Designing a minibinder against a Nocardioides DUF3263 domain-containing protein

The surface covered by the binder is a helical face of the DUF3263 domain-containing protein from Nocardioides, rich in arginine and interspersed with tryptophan and other hydrophobic side chains. A 94-residue minibinder lies against it using its first two helices. Every structure here is predicted, and every binding outcome is computed from those structures rather than measured.

Target sequence: MDLTEHEQAMLAFERRWWRYGATRASAARQRFALGPGEYGAVINSLVERPEALAHDPVLVRRLRRMRATLRLERSERHAA

Starting binder: GLTEEEEEEEKKAKKTKIDALLLFMEAADEVKDEGLATRLNRHIIRLERAETPAEVKAAAEAGIKFVLEHLDEILKDPAKQEKALEMIRKILAQ

Modelled complex:
């Protein structure tokens, strides 16, 4: 199933949000009307889809790696 | 409210954050070594979370130092290395 225009816009946002002087949270709220938790859940689900990887492999691999780093960071804090 | 000096510091910090995030994200697109990729990601996370001008400056400088120390391993393409060095010079000149 191909990505919708909305889903493609969310991936494009992940390449560009910092270029406009905003935090990710404020830019996502402005562009998609989503709070940080809501946005995080949507983008994380999108990034795991094969269609997203096919659409922008470099970006999706970077985003998946970042999610892995964040999970590791949380694990290290709780183990300490 | 903020003073004029505090407002100028906030403006510089926002510019530094934007420019440094661009540098680090482009490096993250290129890095192949998983250990360096994880360490670079920690710098990105720290910078993204930075709120005060002091935090932004510290996070940006730490990430820049990391990129410079590992430049050949992170950015193997000479043209991308040159672009990264240009970006670093601009950030540090601010």
């Amino acid at each position: 199933m191909d990505l919708t225009e909305h889903e493609q816009a969310m991936l494009a946002f992940e390449r560009r949000w910092w270029r406009y002087g905003a935090t990710r949270a404020s830019a996502a709220r402005q562009r998609f009307a989503l709070g940080p938790g809501e946005y995080g859940a949507v983008i994380n689900s999108l990034v795991e889809r094969p269609e997203a990887l096919a659409h922008d492999p470099v970006l999706v691999r970077r985003l998946r790696r970042m999610r892995a780093t964040l999970r590791l960071e949380r694990s290290e804090r709780h183990a300490a | 409210g903020l003073t004029e000096e505090e407002e100028e510091e906030e403006k510089k910090a926002k510019k530094t954050k934007i420019d440094a995030l661009l540098l680090f994200m482009e490096a993250a697109d290129e890095v192949k070594d998983e250990g360096l990729a994880t360490r670079l990601n920690r710098h990105i996370i720290r910078l993204e979370r930075a709120e005060t001008p002091a935090e932004v400056k510290a996070a940006a400088e730490a990430g820049i130092k990391f990129v410079l120390e590992h430049l050949d391993e992170i950015l193997k393409d000479p043209a991308k290395q040159e672009k990264a060095l240009e970006m670093i010079r601009k950030i540090l000149a601010q």

Each trial makes its swaps in the template, the best binder so far, and is judged against it.

1. Q: Would you keep the Val31→Asn/Asn41→Ala variant or drop it? A: Drop it; predicted binding suffers badly. In the binder's second helix, Asn41 rests against target Met66 and Thr69 and hydrogen-bonds to the latter. Alanine retains only the packing on Thr69. In the binder's loop, Val31 grazes target Arg65, while asparagine finds no lasting partner. The whole binder shifts, and its Leu21 and Met25 leave target Trp18. The lost hydrogen bond may have helped position it, though either swap could be responsible.

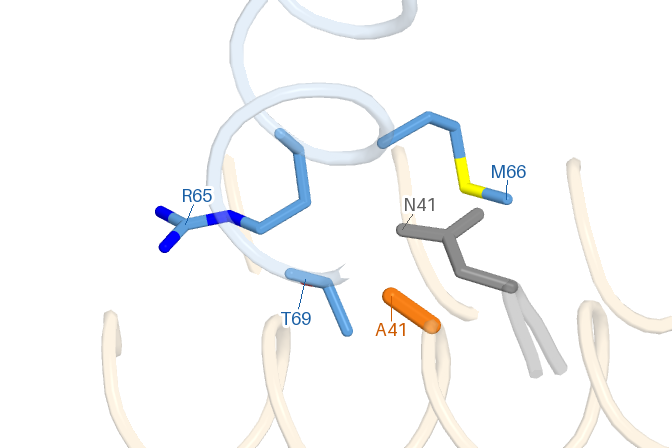
Asn41→Ala beside target Arg65, Met66 and Thr69, with the old side chain in gray, the new one in orange and target residues in blue. These views use one predicted model apiece and draw its polar contacts as dashes; the text follows the consensus of the predictions, so the two can differ.

2. Q: Should I expect Ile45→Val/Glu48→Val to boost binding? A: No, expect a steep decline. In the template's second helix, Ile45 lies against target Met66 and Leu70, and Glu48 against target Trp17. The variant has no reliable modelled placement, so its contacts are unknown. Valine is shorter than isoleucine and may underfill the hydrophobic patch, but the swaps cannot be judged separately.

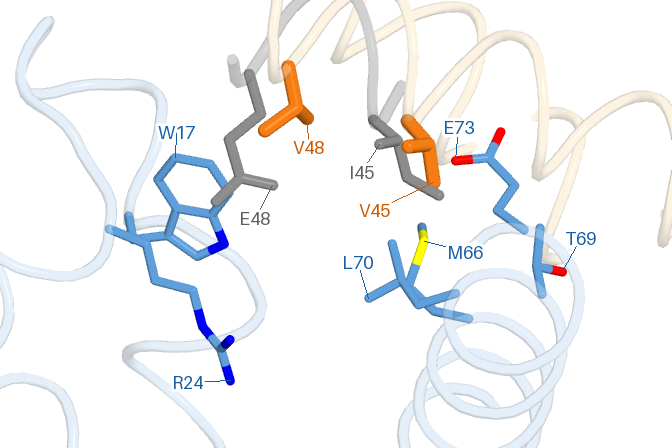
Ile45→Val/Glu48→Val with target Trp17, Met66 and Leu70 among the residues shown.

3. Q: Does Met25→Phe/Lys32→Glu weaken the interaction between binder and target? A: No, the predicted interaction tightens, and this variant becomes the template. In the binder's first helix, Phe25 touches target Trp18 and Arg62 just as methionine does, and its rigid, flat ring may fit them better. In the loop, Lys32 has no stable contact, whereas Glu32 makes a backbone hydrogen bond with target Arg65. Trading positive for negative charge could also suit this arginine-rich face. Either swap, or both, may supply the gain.

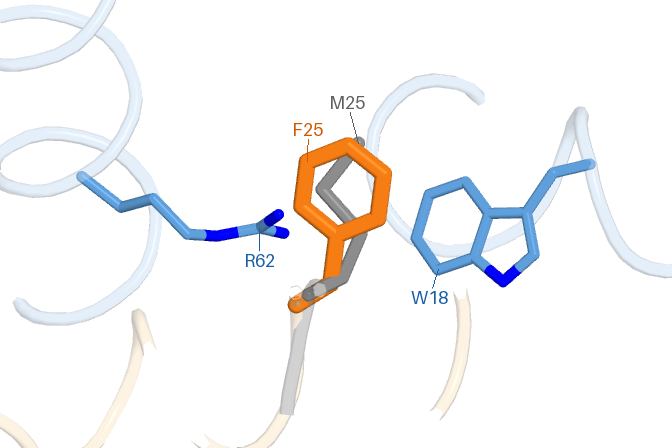
Met25→Phe with target Trp18 and Arg62.

4. Q: Does Phe25→Met/Arg42→Ala undermine what the template already does well? A: Yes, it severely undermines predicted binding. Back as methionine, binder position 25 still meets target Trp18 but loses Arg62. In the second helix, binder Arg42 forms a salt bridge with target Glu76, while alanine merely brushes target Thr69. Both helices give up a contact, and the cost may be shared.

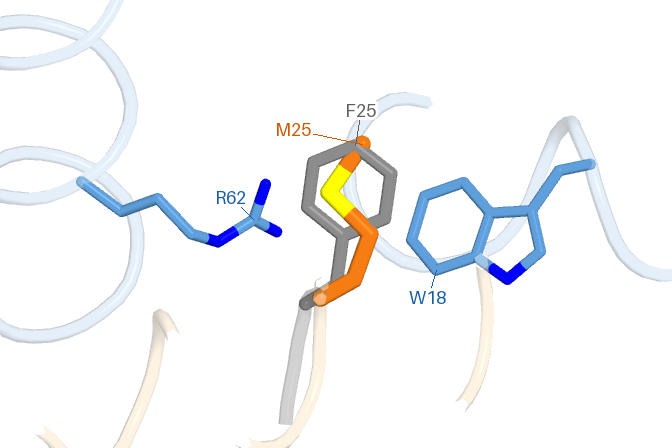
Phe25→Met with target Trp18 and Arg62.

5. Q: Is my colleague right that Leu22→Ile/Glu48→Asp binds more poorly than the template? A: Yes, the prediction agrees with your colleague. In the binder's first helix, Leu22 only skims target Trp18 and Arg19, and isoleucine settles against Arg19. In this template, binder Glu48 lies on target Trp17 and pairs with target Arg24. Aspartate has the same charge but less reach, so it loses the salt bridge and hardly meets Trp17. Which change causes the decline is unresolved.

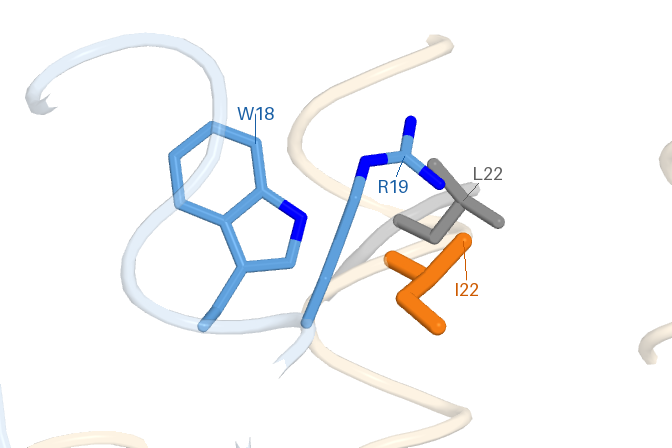
Leu22→Ile with target Trp18 and Arg19.

6. Q: Would you keep or drop Leu21→Asp/Asp29→Gln? A: Drop it; modelled binding falls sharply, and no dependable bound arrangement emerges. Both positions lie in the binder's first helix. Leu21 covers part of target Trp18, while Asp29 touches target Val58 and forms salt bridges with target Arg15 and Arg62. The variant puts a charge at a hydrophobic contact and removes one that complements arginines, either of which could be costly.

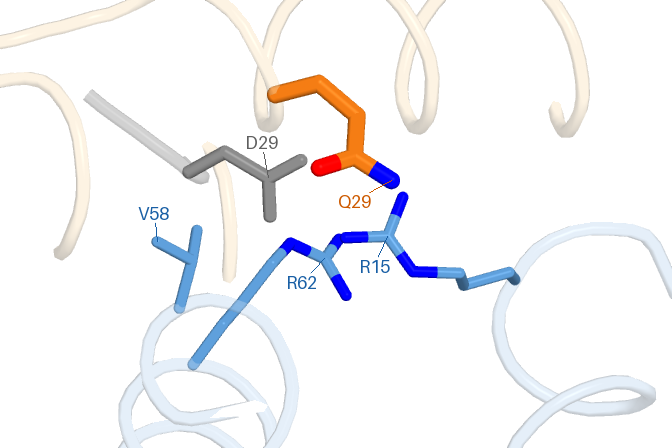
Asp29→Gln with target Arg15, Val58 and Arg62.

7. Q: Should I expect a boost from Phe25→Pro/Glu48→Ile? A: No, expect a large decline. Binder Pro25 still touches target Trp18, but a backbone hydrogen bond replaces the ring's packing on target Arg62. Binder Ile48 stays on target Trp17 without the salt bridge to Arg24. Elsewhere, binder Val31 loses a backbone hydrogen bond with target Arg65. Proline has no amide hydrogen and tends to distort helices, making it a plausible but unproven cause.

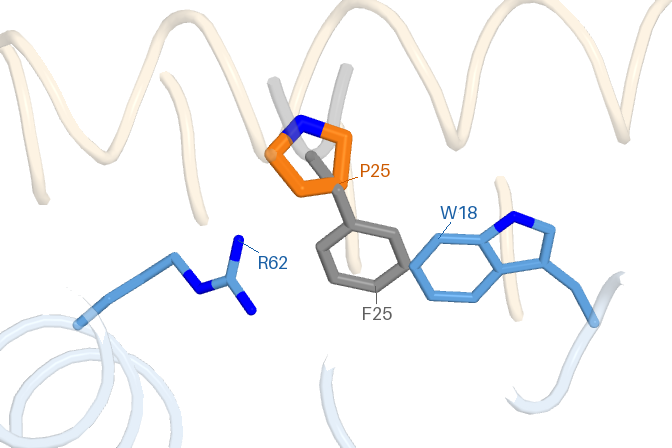
Phe25→Pro with target Trp18 and Arg62.

8. Q: Does Glu48→Thr/Gln94→Asn weaken the interaction? A: No, it tightens in the model, and both swaps enter the template. Binder Thr48 gives up glutamate's packing on target Trp17 and salt bridge with target Arg24, while position 94, the binder's last residue, has no steady contact before or after. Binder Ala28 gains a backbone hydrogen bond with target Arg65, but other contacts disappear, including that of binder Asp29 with target Arg15. The contacts do not explain the gain, though they suggest the Arg24 salt bridge is dispensable.

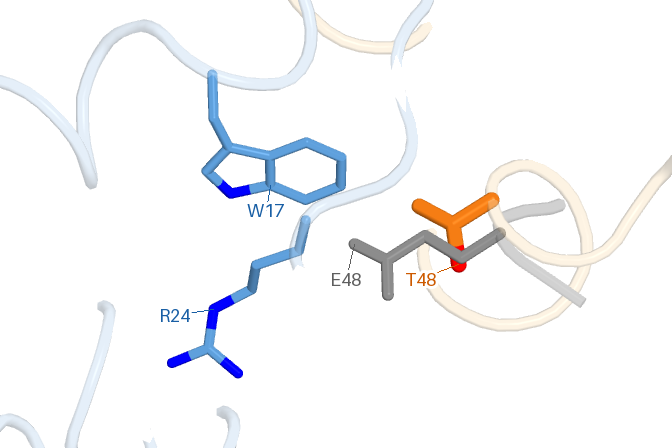
Glu48→Thr with target Trp17 and Arg24.

9. Q: Does Asp29→Val/Glu34→Pro undermine the template's hold on the target? A: Yes, the predicted loss is large, and the binder cannot be placed with confidence. In the template, Asp29 touches target Val58, makes a backbone hydrogen bond with target Arg61 and pairs with target Arg62. Binder Glu34, early in the second helix, pairs with target Arg65. Neither replacement can form a salt bridge, and proline also constrains the backbone, so several causes are possible.

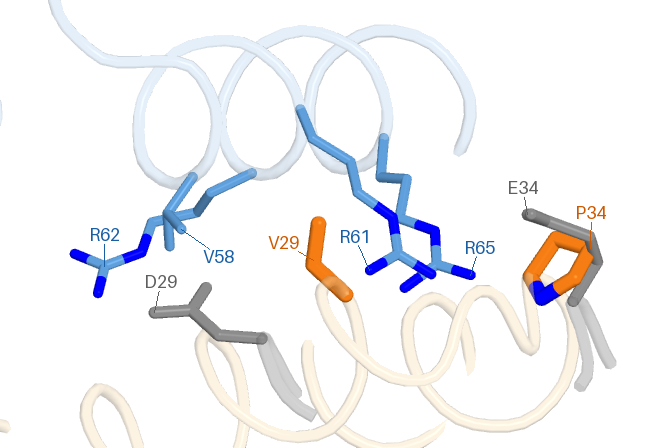
Asp29→Val/Glu34→Pro, laid onto the template's pose, with target Val58, Arg61, Arg62 and Arg65.

10. Q: My colleague thinks Ile18→Trp/Asp29→Glu binds more poorly than the template. Is that true? A: Yes, far more poorly by prediction, with no trustworthy pose. Ile18, in the binder's first helix, rests on target Arg19, where tryptophan may be too bulky. Glutamate preserves the charge of binder Asp29 but carries it farther out, which might spoil the fit with target Arg62. Neither idea is tested alone.

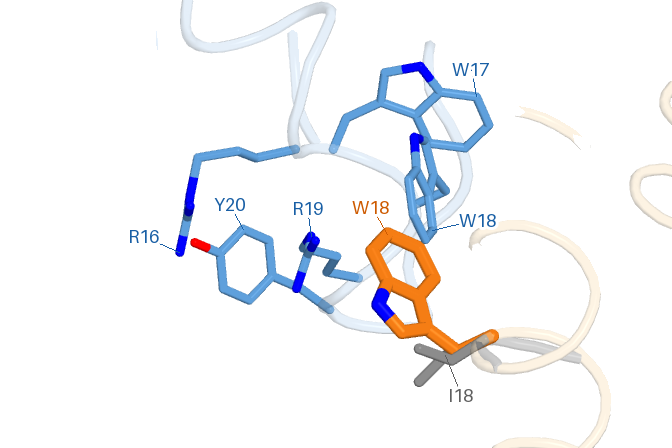
Ile18→Trp, laid onto the template's pose, with target residues Arg16 through Tyr20.

11. Q: Is Ala28→Leu/Arg42→Ala one to keep or drop? A: Drop it; predicted binding suffers greatly, and the variant's placement is uncertain. Ala28, in the binder's first helix, sits close enough for a backbone hydrogen bond with target Arg65, so leucine may crowd the interface. Removing binder Arg42 again rules out its salt bridge with target Glu76. Both trials that remove it fare badly, although each includes another swap.

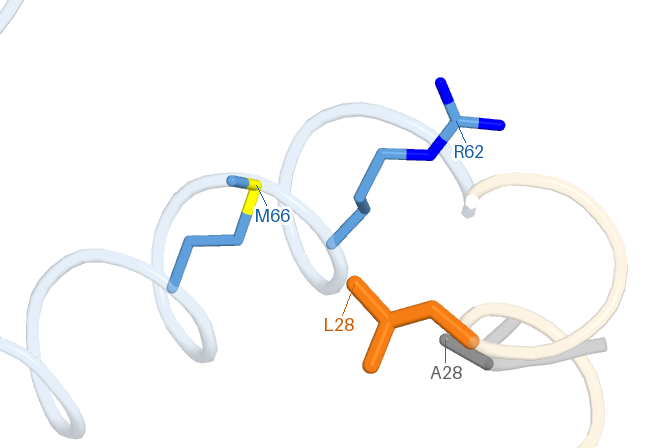
Ala28→Leu with target Arg62 and Met66.

12. Q: Should I expect Leu22→Asp to boost binding? A: Yes, a boost is predicted, and this becomes the template. Binder Leu22 simply leans on target Trp18, whereas aspartate hydrogen-bonds to Trp18 and forms a salt bridge with target Arg19. As the only swap, it earns the credit. The likely reason is that a carboxylate can engage both the tryptophan's ring NH and the arginine's positive charge, which a hydrocarbon side chain cannot do.

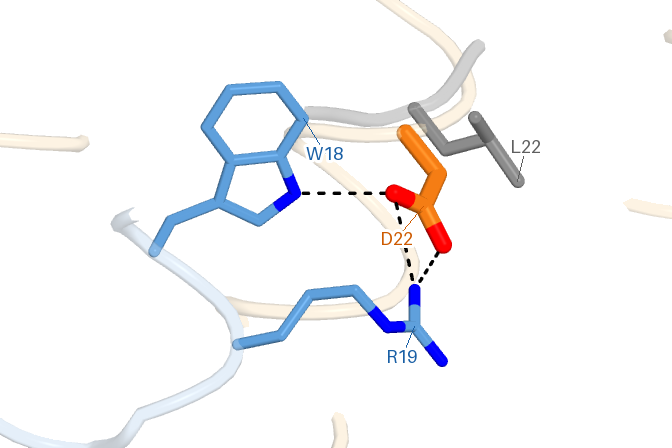
Leu22→Asp with target Trp18 and Arg19.

13. Q: Does Asp22→Met/Glu26→Ser weaken the interaction? A: Yes, the computed interaction weakens. Binder Met22 lies against target Arg19, but the salt bridge and the hydrogen bond to target Trp18 are gone. Also in the first helix, binder Glu26 just reaches target Arg62, and serine has no steady contact. Other contacts rearrange too. The result fits a preference for aspartate at 22, though the second lost negative charge may contribute.

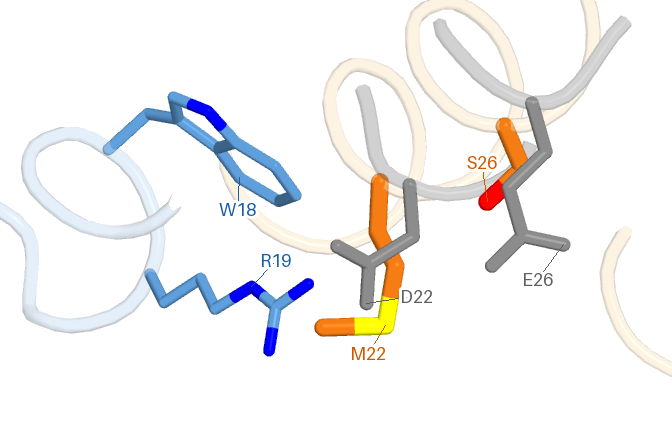
Asp22→Met/Glu26→Ser with target Trp18 and Arg19.

14. Q: Does Val31→Thr/Ala54→Glu undermine what the template does well? A: No, predicted binding keeps pace, and the template stays unchanged. In the binder's loop, threonine preserves valine's backbone hydrogen bonds with target Arg61 and Arg65, probably because the two have similar shapes. Position 54, in the binder's third helix, has no regular target contact with either side chain.

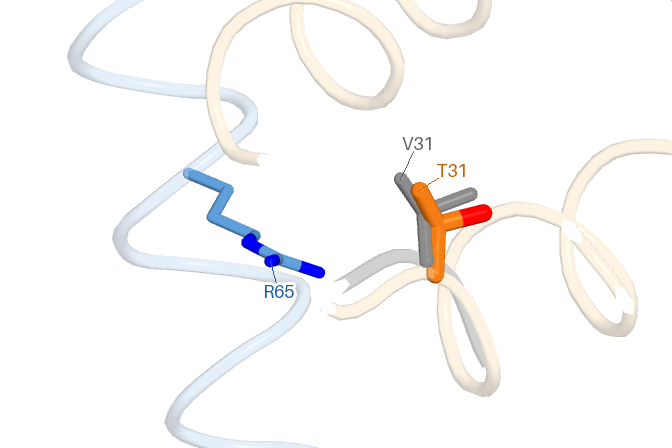
Val31→Thr with target Arg65.

15. Q: Is my colleague right to think Leu21→Ile/Phe25→Ser binds more poorly than the template? A: Yes, according to the prediction. Binder Ile21 maintains leucine's contact with target Trp18. Binder Ser25 still meets target Arg62 but no longer reaches Trp18, and binder Val31 loses its backbone hydrogen bond with target Arg61. Losing the aromatic ring seems the likelier cause, though isoleucine is not cleared.

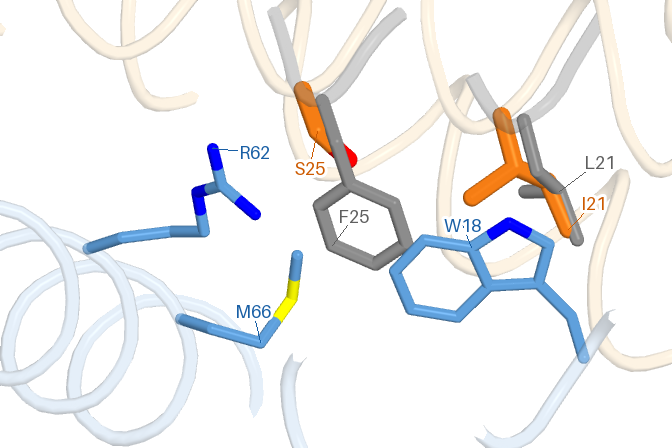
Leu21→Ile/Phe25→Ser with target Trp18, Arg62 and Met66.

16. Q: Would you keep the Glu34→Arg variant or drop it? A: Either way; predicted binding hardly shifts, so the template retains glutamate. The salt bridge between binder Glu34 and target Arg65 gives way to like charges close together. That should be unfavorable, and the contacts do not explain the tolerance. It suggests this salt bridge contributes little, so its loss is unlikely to account for trial 9 on its own.

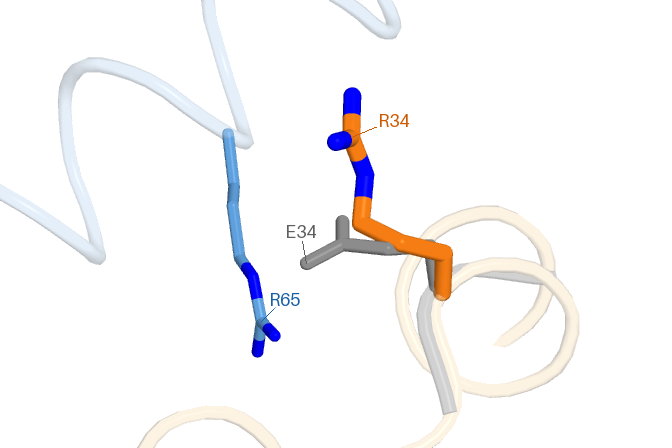
Glu34→Arg with target Arg65.

The best design overall comes from trial 12 and carries Leu22→Asp/Met25→Phe/Lys32→Glu/Glu48→Thr/Gln94→Asn. Its predicted binding is far better than the starting binder's, and its interface is modelled with confidence.

Final binder: GLTEEEEEEEKKAKKTKIDALDLFFEAADEVEDEGLATRLNRHIIRLTRAETPAEVKAAAEAGIKFVLEHLDEILKDPAKQEKALEMIRKILAN

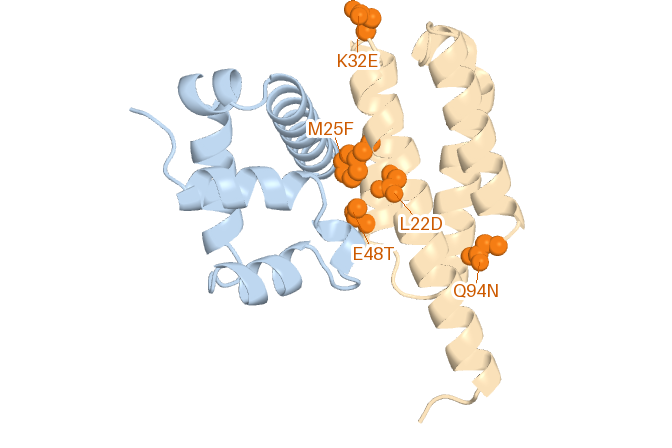
The whole final complex, with the target in pale blue, the binder in pale orange and side chains that differ from the start as orange spheres.

What does this target want? Along the binder's first helix, the predictions favor hydrophobic side chains at 18 and 21 against target Trp18, and aspartate at 22 to engage target Trp18 and Arg19, the only gain traced to a single swap. They also favor phenylalanine at 25, touching target Trp18 and Arg62, a small residue at 28, and aspartate at 29 facing target Arg62. In the loop, valine or threonine at 31 supports backbone bonds with target Arg61 and Arg65.

Along the second helix, the favored design has Asn41 hydrogen-bonding to target Thr69, Ile44 and Ile45 covering target Met66, and Arg42 and Arg49 pairing with target Glu76 and Glu73. Binder Thr48 rests on target Trp17 in the final model, and the charge at binder position 34 seems to matter little.

The predictions disfavor variants with proline in these helices, added bulk at 18 or 28, a charge at 21, smaller side chains at 25, 41, 42 or 45, or a replacement for Asp29. These warnings all come from paired swaps, so they apply more firmly to the combinations tried than to any one residue.